Engineer: The binder covers a patch of loops and a stretch of the C-terminal helix on a bacterial 16S/18S rRNA aminocarboxypropyltransferase Tsr3 C-terminal domain-containing protein.

The target is: MSSILATIVRHPDENLAKCTLEPLHLHKELSFFQFSASLKIEATDAIVLSVDAPLISEADAGRPLILLDGNWKHVPKLKSCLTGTPIYRSLPSVPTAYPRRNDEGLDPAEGLASVEALYLALKLLGHDDPSLLSHYYWREQFLKSVALFKI

The starting minibinder, 70 residues long, is: GVPALAARIKSAVEKNAGVAQVDHFNDALALTRGQKDQLLGLIDGFIRTTKSNRDRRMFQALYRVINERR

Co-folded model of the target and the binder:
Amino acid sequence: MSSILATIVRHPDENLAKCTLEPLHLHKELSFFQFSASLKIEATDAIVLSVDAPLISEADAGRPLILLDGNWKHVPKLKSCLTGTPIYRSLPSVPTAYPRRNDEGLDPAEGLASVEALYLALKLLGHDDPSLLSHYYWREQFLKSVALFKI
Amino acid sequence: GVPALAARIKSAVEKNAGVAQVDHFNDALALTRGQKDQLLGLIDGFIRTTKSNRDRRMFQALYRVINERR
């Protein structure tokens, strides 16, 4: 029996062809929801990523993750589905391996690709599973960054 | 030389240029101790002058990584 390690809430306008999380869509430890006005997700004691929050710490280990998958313009709308008392945390600075055109703005994951943020957050919460990156083209380069920065 | 590497690091961080950032960071770690000291001085300048909070945090993280391996 698999427990859910992370819940992903996806903005309906996300381009699925460019979504780095799409290969994980059927992963049995992940739960995917598309945002709607009626969606409610109980977030008490769950970790939610935010750029202006304290870093994930050892005290956070074992908590479930809720990943709001969208750009900075969509995050306030996605947050509206959360009920209860989420715990907001940030990730340490690690270079993305994802090739981006120029500055696309900030997101809760400090400019990481969605699958990079998922992997890194879960690793810091005690679930270091590189197989989450198995379909990510830039996985070797990203894991090199993680090792280089001693995460 | 070290000033050219510093310029490449600055540009790669400012563009959030994925693989290029990693390559330049590896080059920085291969420098001699004296070259690392020179590079740290230049990175400190980037930390003080950038107007981007994201870029500043990345320069600070790089500074720490190089300094620990000096």
């Amino acid at each position: 029996m698999s427990s859910i390690l992370a819940t992903i809430v996806r903005h309906p306008d996300e381009n699925l062809a460019k979504c780095t999380l799409e290969p994980l869509h059927l992963h049995k430890e992940l739960s995917f929801f598309q945002f709607s006005a009626s969606l409610k997700i109980e977030a008490t004691d769950a970790i939610v990523l935010s750029v202006d929050a304290p870093l994930i710490s050892e005290a956070d280990a074992g908590r479930p993750l809720i990943l709001l998958d969208g750009n900075w313009k969509h995050v306030p709308k996605l947050k509206s589905c959360l009920t209860g008392t989420p715990i907001y945390r940030s990730l340490p600075s690690v270079p993305t391996a994802y090739p981006r055109r120029n500055d696309e703005g900030l997101d809760p994951a400090e400019g990481l690709a969605s699958v990079e943020a998922l992997y890194l957050a879960l690793k810091l919460l005690g679930h270091d599973d590189p197989s989450l990156l198995s379909h990510y083209y830039w996985r070797e380069q990203f894991l090199k960054s993680v090792a280089l920065f001693k995460i | 030389g070290v000033p050219a590497l510093a310029a490449r690091i600055k540009s790669a961080v400012e563009k959030n240029a994925g693989v290029a950032q990693v390559d330049h960071f590896n080059d920085a770690l291969a420098l001699t101790r004296g070259q690392k000291d020179q590079l740290l001085g230049l990175i400190d300048g980037f930390i003080r002058t950038t107007k981007s909070n994201r870029d500043r945090r990345m320069f600070q993280a790089l500074y720490r990584v190089i300094n620990e391996r000096r």

Analyst: Every structure and change in binding here is a computational prediction, with nothing measured. Each step mutates the binder and is compared with the parent, the best design so far.

Engineer: The first step is M58Y. Met58, on helix 4, rests against the target's Ser93, Val94, Pro95 and Phe149. How does tyrosine fare?

Analyst: It scores far below the parent, and no reliable bound arrangement emerges. Methionine probably bends to fit between the target's loop and helix in a way a rigid ring cannot.

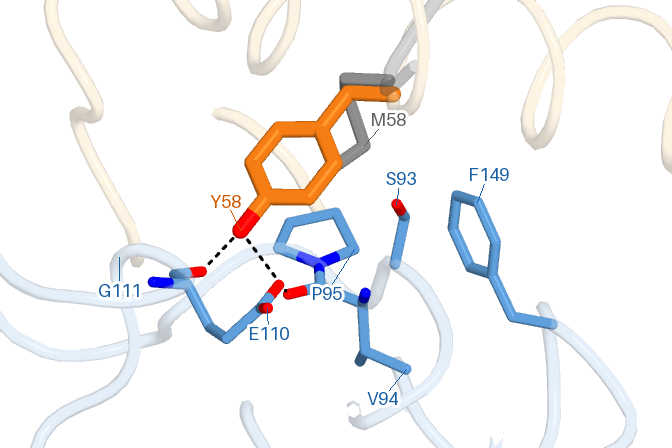
M58Y, with the old side chain gray, the new one orange, and target residues including Ser93, Val94, Pro95 and Phe149 blue. Dashes in these pictures mark polar contacts in a single prediction; the text goes by what most predictions agree on, which may be fewer bonds.

Engineer: On helix 2, Leu29 touches the target's Leu148. What about L29Y?

Analyst: That also scores far below the parent. Its placement is uncertain, so I can only infer that a larger ring with a polar tip suits this leucine-to-leucine contact poorly.

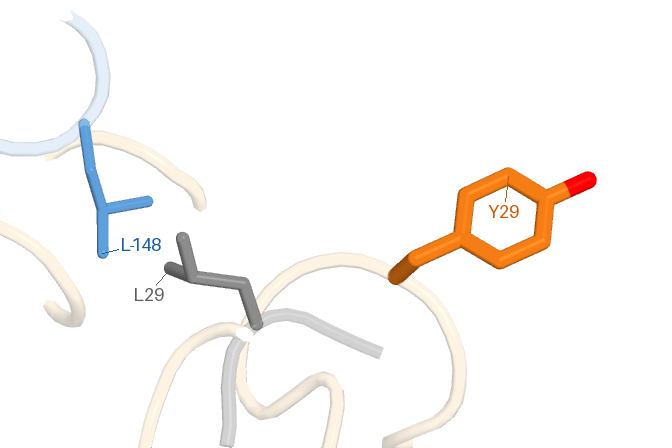
L29Y overlaid on the parent's pose, beside target Leu148.

Engineer: R54Y replaces a helix 4 arginine that lies against the target's Leu106. What happens?

Analyst: The variant scores far below the parent, with no dependable docking. The target loop there is rich in acidic residues, so it may prefer a flexible, positive side chain to a neutral ring.

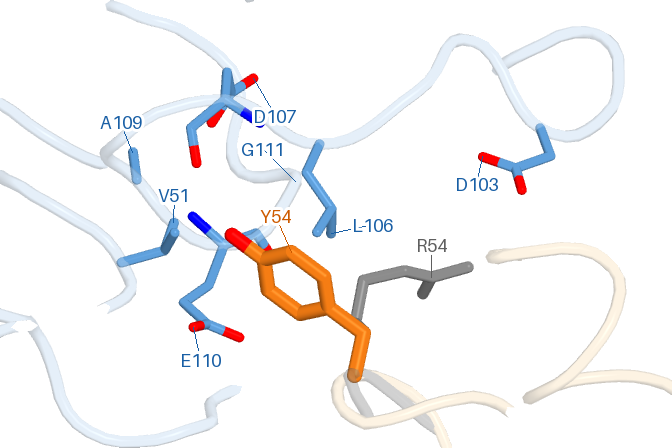
R54Y laid onto the parent's pose, with target Asp103, Leu106, Asp107 and Glu110.

Engineer: Asn16, in a binder loop, only grazes the target's Thr96, Tyr98, Arg100 and Gly111. How does N16Y compare?

Analyst: It scores far below the parent. The new contacts cannot be read with confidence, but the space beside that target loop may be too tight for an aromatic ring.

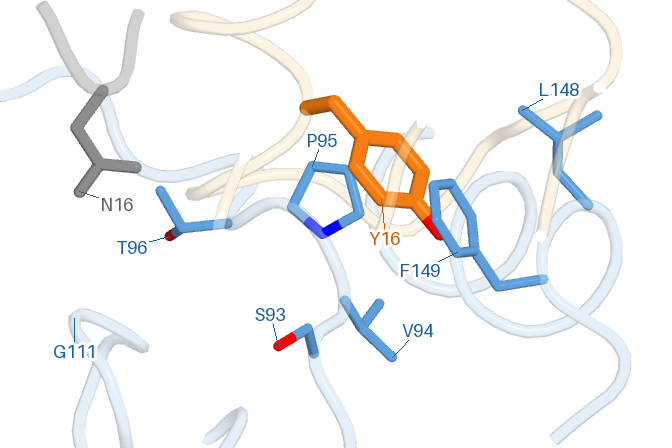
N16Y superimposed on the parent's pose, with target Pro95, Thr96 and Gly111.

Engineer: Arg69, on helix 4, hydrogen-bonds to the backbone of the target's Leu148 and lies against Lys150, another positive charge. What does R69D do?

Analyst: The charge reversal scores far below the parent and leaves the complex unsettled. Aspartate could attract the lysine in principle, but it cannot donate that hydrogen bond, and its charge may sit badly near the target's backbone oxygens.

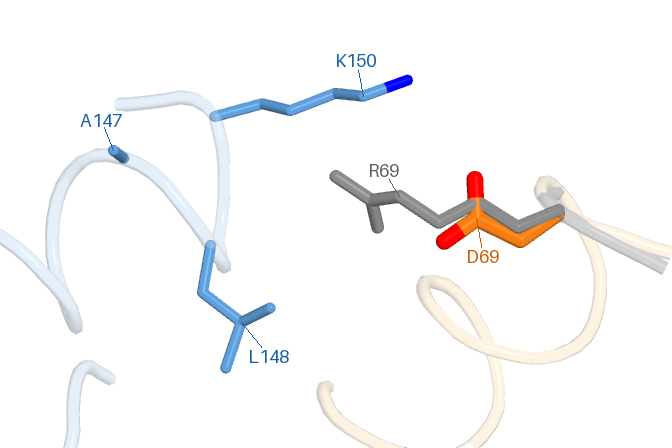
R69D overlaid on the parent's pose, with target Ala147, Leu148 and Lys150.

Engineer: Next come N16D, A61M and L62M together. Asn16 skims the target loop around Arg100. On helix 4, Ala61 sits against the target's Phe149 and Leu62 just brushes it. The result?

Analyst: The trio scores below the parent, without a trustworthy pose. Methionine in place of the small Ala61 might crowd Phe149, but the mutations' effects cannot be separated.

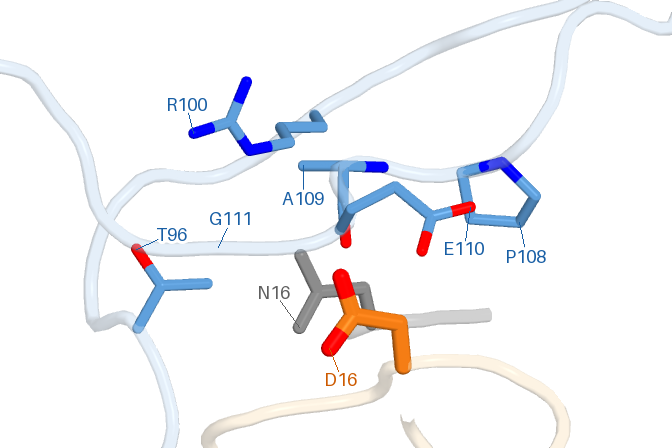
N16D, with target Thr96, Arg100, Glu110 and Gly111.

Engineer: Back to Arg54 and its contact with the target's Leu106. How does R54G do?

Analyst: Glycine scores far below the parent, and the binder finds no definite position. Both a large ring and no side chain fare poorly, suggesting that arginine itself contributes. Glycine may also loosen the helix.

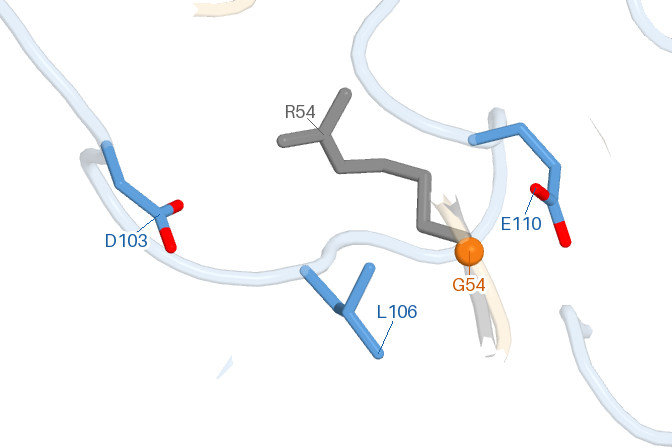
R54G laid onto the parent's pose, with target Asp103, Leu106 and Glu110.

Engineer: Val22, on helix 2, makes only glancing contact with the target's Gln141, Lys144 and Ser145. And V22A?

Analyst: It scores far below the parent, with no clear binding geometry. Such light contacts do not explain so large a drop, though valine may fill space that alanine leaves empty.

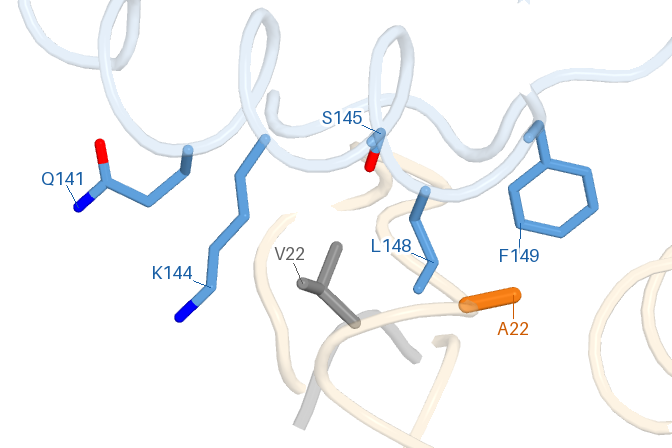
V22A superimposed on the parent's pose, with target Gln141, Lys144, Ser145 and Leu148.

Engineer: Now V22L, R54D and A61V. Val22 skirts the target helix, Arg54 meets the target's Leu106, and Ala61 meets its Phe149. Where does that land?

Analyst: This combination scores far below the parent and cannot be placed reliably. Aspartate may be repelled by the acidic loop, or the larger hydrophobic residues may crowd the interface. No single mutation can be blamed, and the starting design remains the parent.

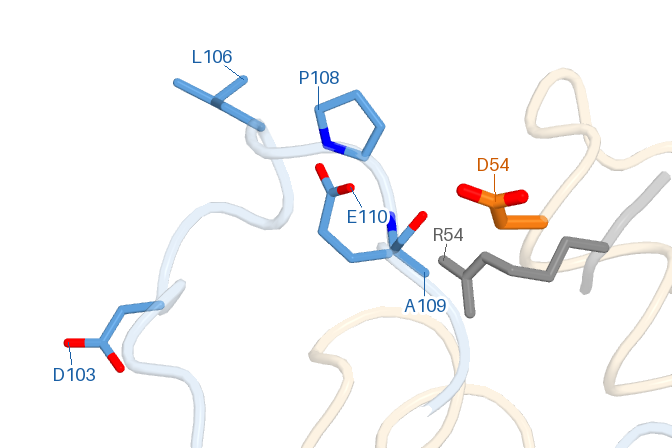
R54D, with target Asp103, Leu106, Pro108 and Glu110.

Engineer: Phe25, on helix 2, contacts the target's Pro95, Leu148 and Phe149. What comes of F25M?

Analyst: It scores far above the parent and takes its place. Met25 keeps only the Leu148 contact, while the binder's Val22 now reaches target Pro95 and its Arg57 forms a salt bridge with target Asp52. The binder's Val19 and Leu29 lose touch with target Trp138 and Leu148, respectively. A slimmer, flexible side chain plausibly lets the helices settle more comfortably on this surface.

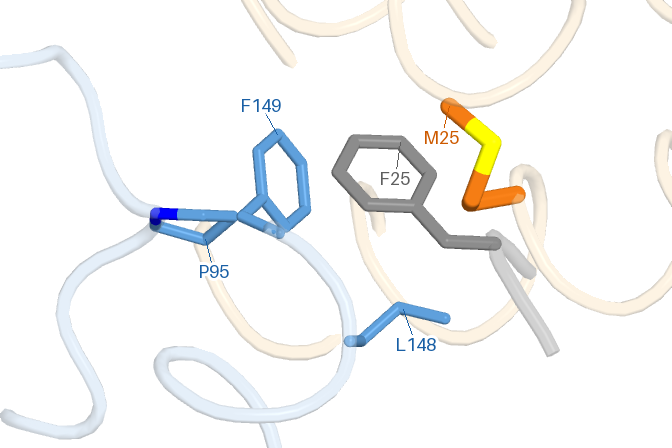
F25M, with target Pro95, Leu148 and Phe149.

Engineer: In this parent, Arg69 still bonds to the target's Leu148 backbone and sits near Lys150. What about R69S?

Analyst: It scores about level with the parent, which stays. Serine makes no lasting target contact, so losing the hydrogen bond may be offset by relief from charge repulsion. Arginine looks dispensable here, and the earlier drop may reflect aspartate itself or the different parent.

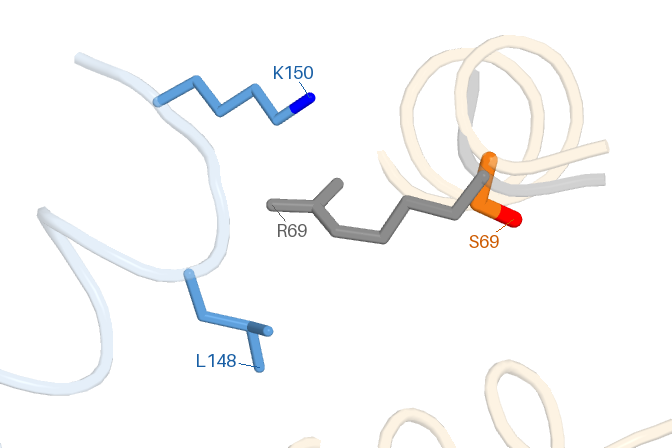
R69S, with target Leu148 and Lys150.

Engineer: Leu62 now rests on the target's Phe149. How does L62F fare?

Analyst: Phenylalanine scores above the parent and is carried forward. It still meets Phe149, while the binder's Val22 gains target Ser145 and Leu148, and its Met25 gains Phe149. The salt bridge from binder Arg57 to target Glu110 disappears. Pairing aromatic rings may consolidate the hydrophobic cluster enough to outweigh that loss.

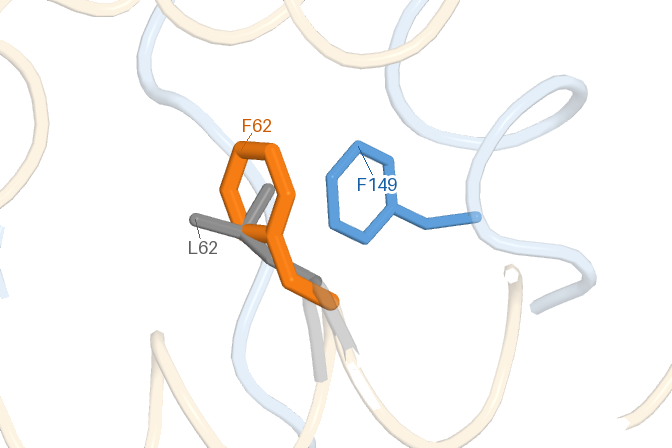
L62F, beside target Phe149.

Engineer: Arg57, on helix 4, now hydrogen-bonds to the backbone of the target's Val51. What does R57K give?

Analyst: The two score about the same, so arginine stays. Lysine forms a salt bridge with the target's Glu110 instead, apparently trading one polar contact for another of similar worth.

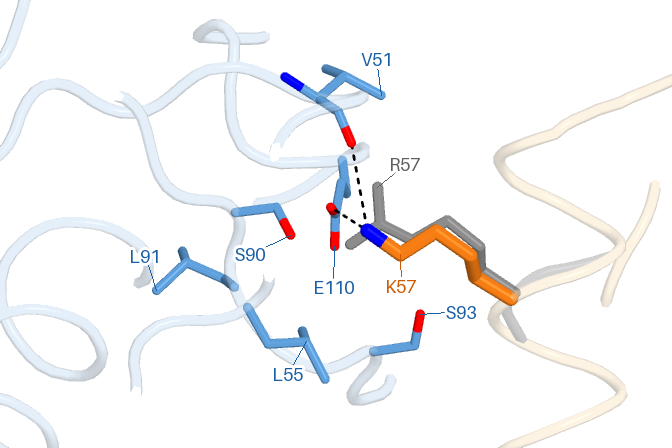
R57K, with target Val51, Ser93 and Glu110.

Engineer: Val22 sits among the target's Pro95, Ser145 and Leu148. And V22I?

Analyst: Isoleucine scores below the parent. It touches the same residues, so the contacts alone do not explain the drop. Together with alanine's result in the starting design, this suggests a space about the size of valine.

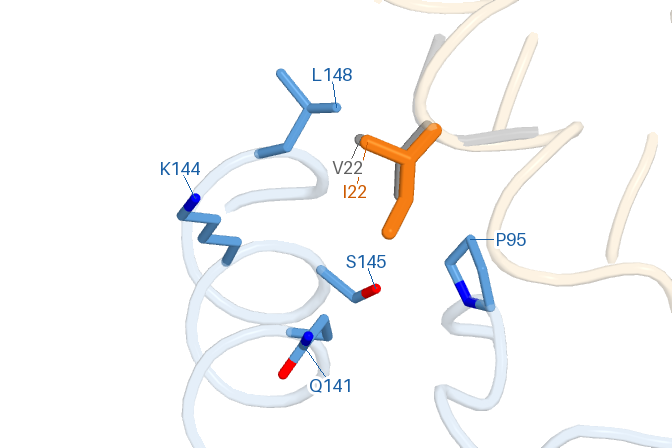
V22I, with target Pro95, Ser145 and Leu148.

Engineer: This step combines A17D, Q38E and R69S. Ala17, in a loop, and Gln38, on helix 3, have no stable target contact, while Arg69 lies near the target's Lys150. How does it compare?

Analyst: The set scores above the parent, and all three mutations are kept. None of the new residues touches the target consistently. A more negative binder with less repulsion near Lys150 could account for it, but R69S alone makes little difference in an earlier parent, and no one mutation can take the credit.

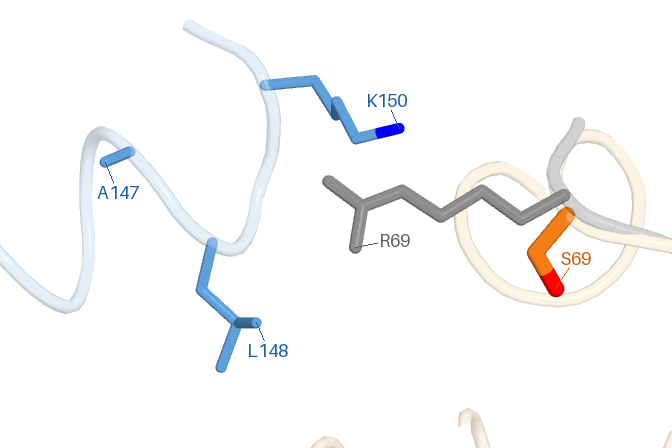
R69S, with target Ala147, Leu148 and Lys150.

Engineer: Asn16 now leans on the target's Arg100. What happens with N16E?

Analyst: It scores on a par with the parent, so asparagine remains. Glutamate only brushes the target's Thr96, Arg100 and Gly111. No steady salt bridge appears, perhaps because the charged group stays mostly in water.

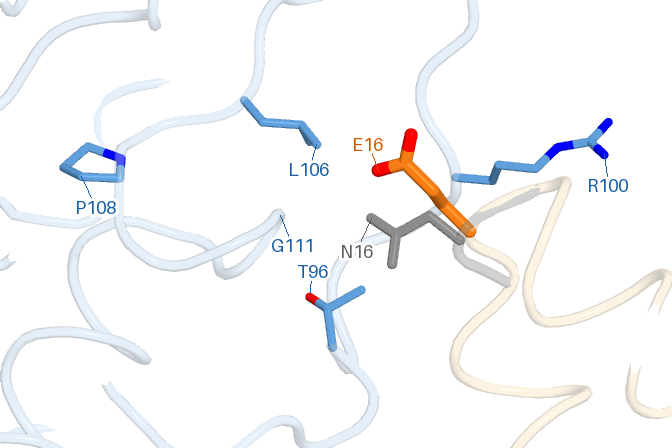
N16E, with target Thr96, Arg100 and Gly111.

Engineer: Which design is best overall?

Analyst: The one carrying A17D, F25M, Q38E, L62F and R69S. It scores far above the start, and its interface is predicted with confidence.

Its sequence is: GVPALAARIKSAVEKNDGVAQVDHMNDALALTRGQKDELLGLIDGFIRTTKSNRDRRMFQAFYRVINESR

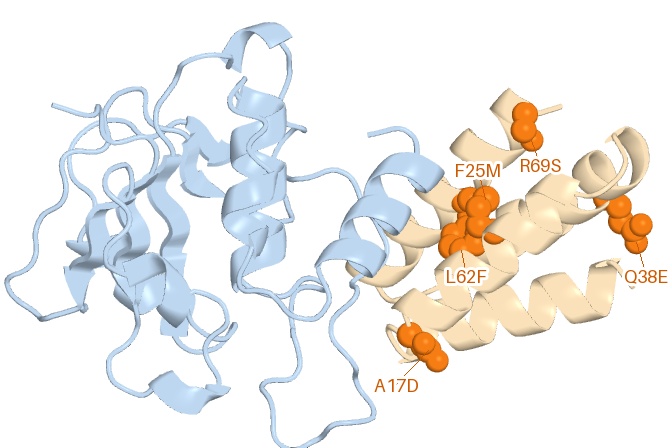
The whole final complex, with the target pale blue, the binder pale orange, and side chains that differ from the start as orange spheres.

Engineer: What does this target want from a binder?

Analyst: The predictions favor closely fitted hydrophobic side chains around the target's Pro95, Leu148 and Phe149. On binder helix 2, that means valine at 22 and flexible methionine at 25, with Gln21 against Pro95. On helix 4, Met58 covers the target's Ser93 to Pro95, while small Ala61, aromatic Phe62 and Val65 surround Phe149. The binder's Arg64 hydrogen-bonds to that residue's backbone.

At the binder's edges, the predictions accept arginine or lysine at 57, asparagine or glutamate at 16, and serine at 69. They favor keeping Arg54, although it makes no steady contact in the final complex. They disfavor tyrosine at 16, 29, 54 or 58, glycine at 54, aspartate at 69, and either shrinking or enlarging Val22. Most of those warnings come from the starting design, which may be especially sensitive to change.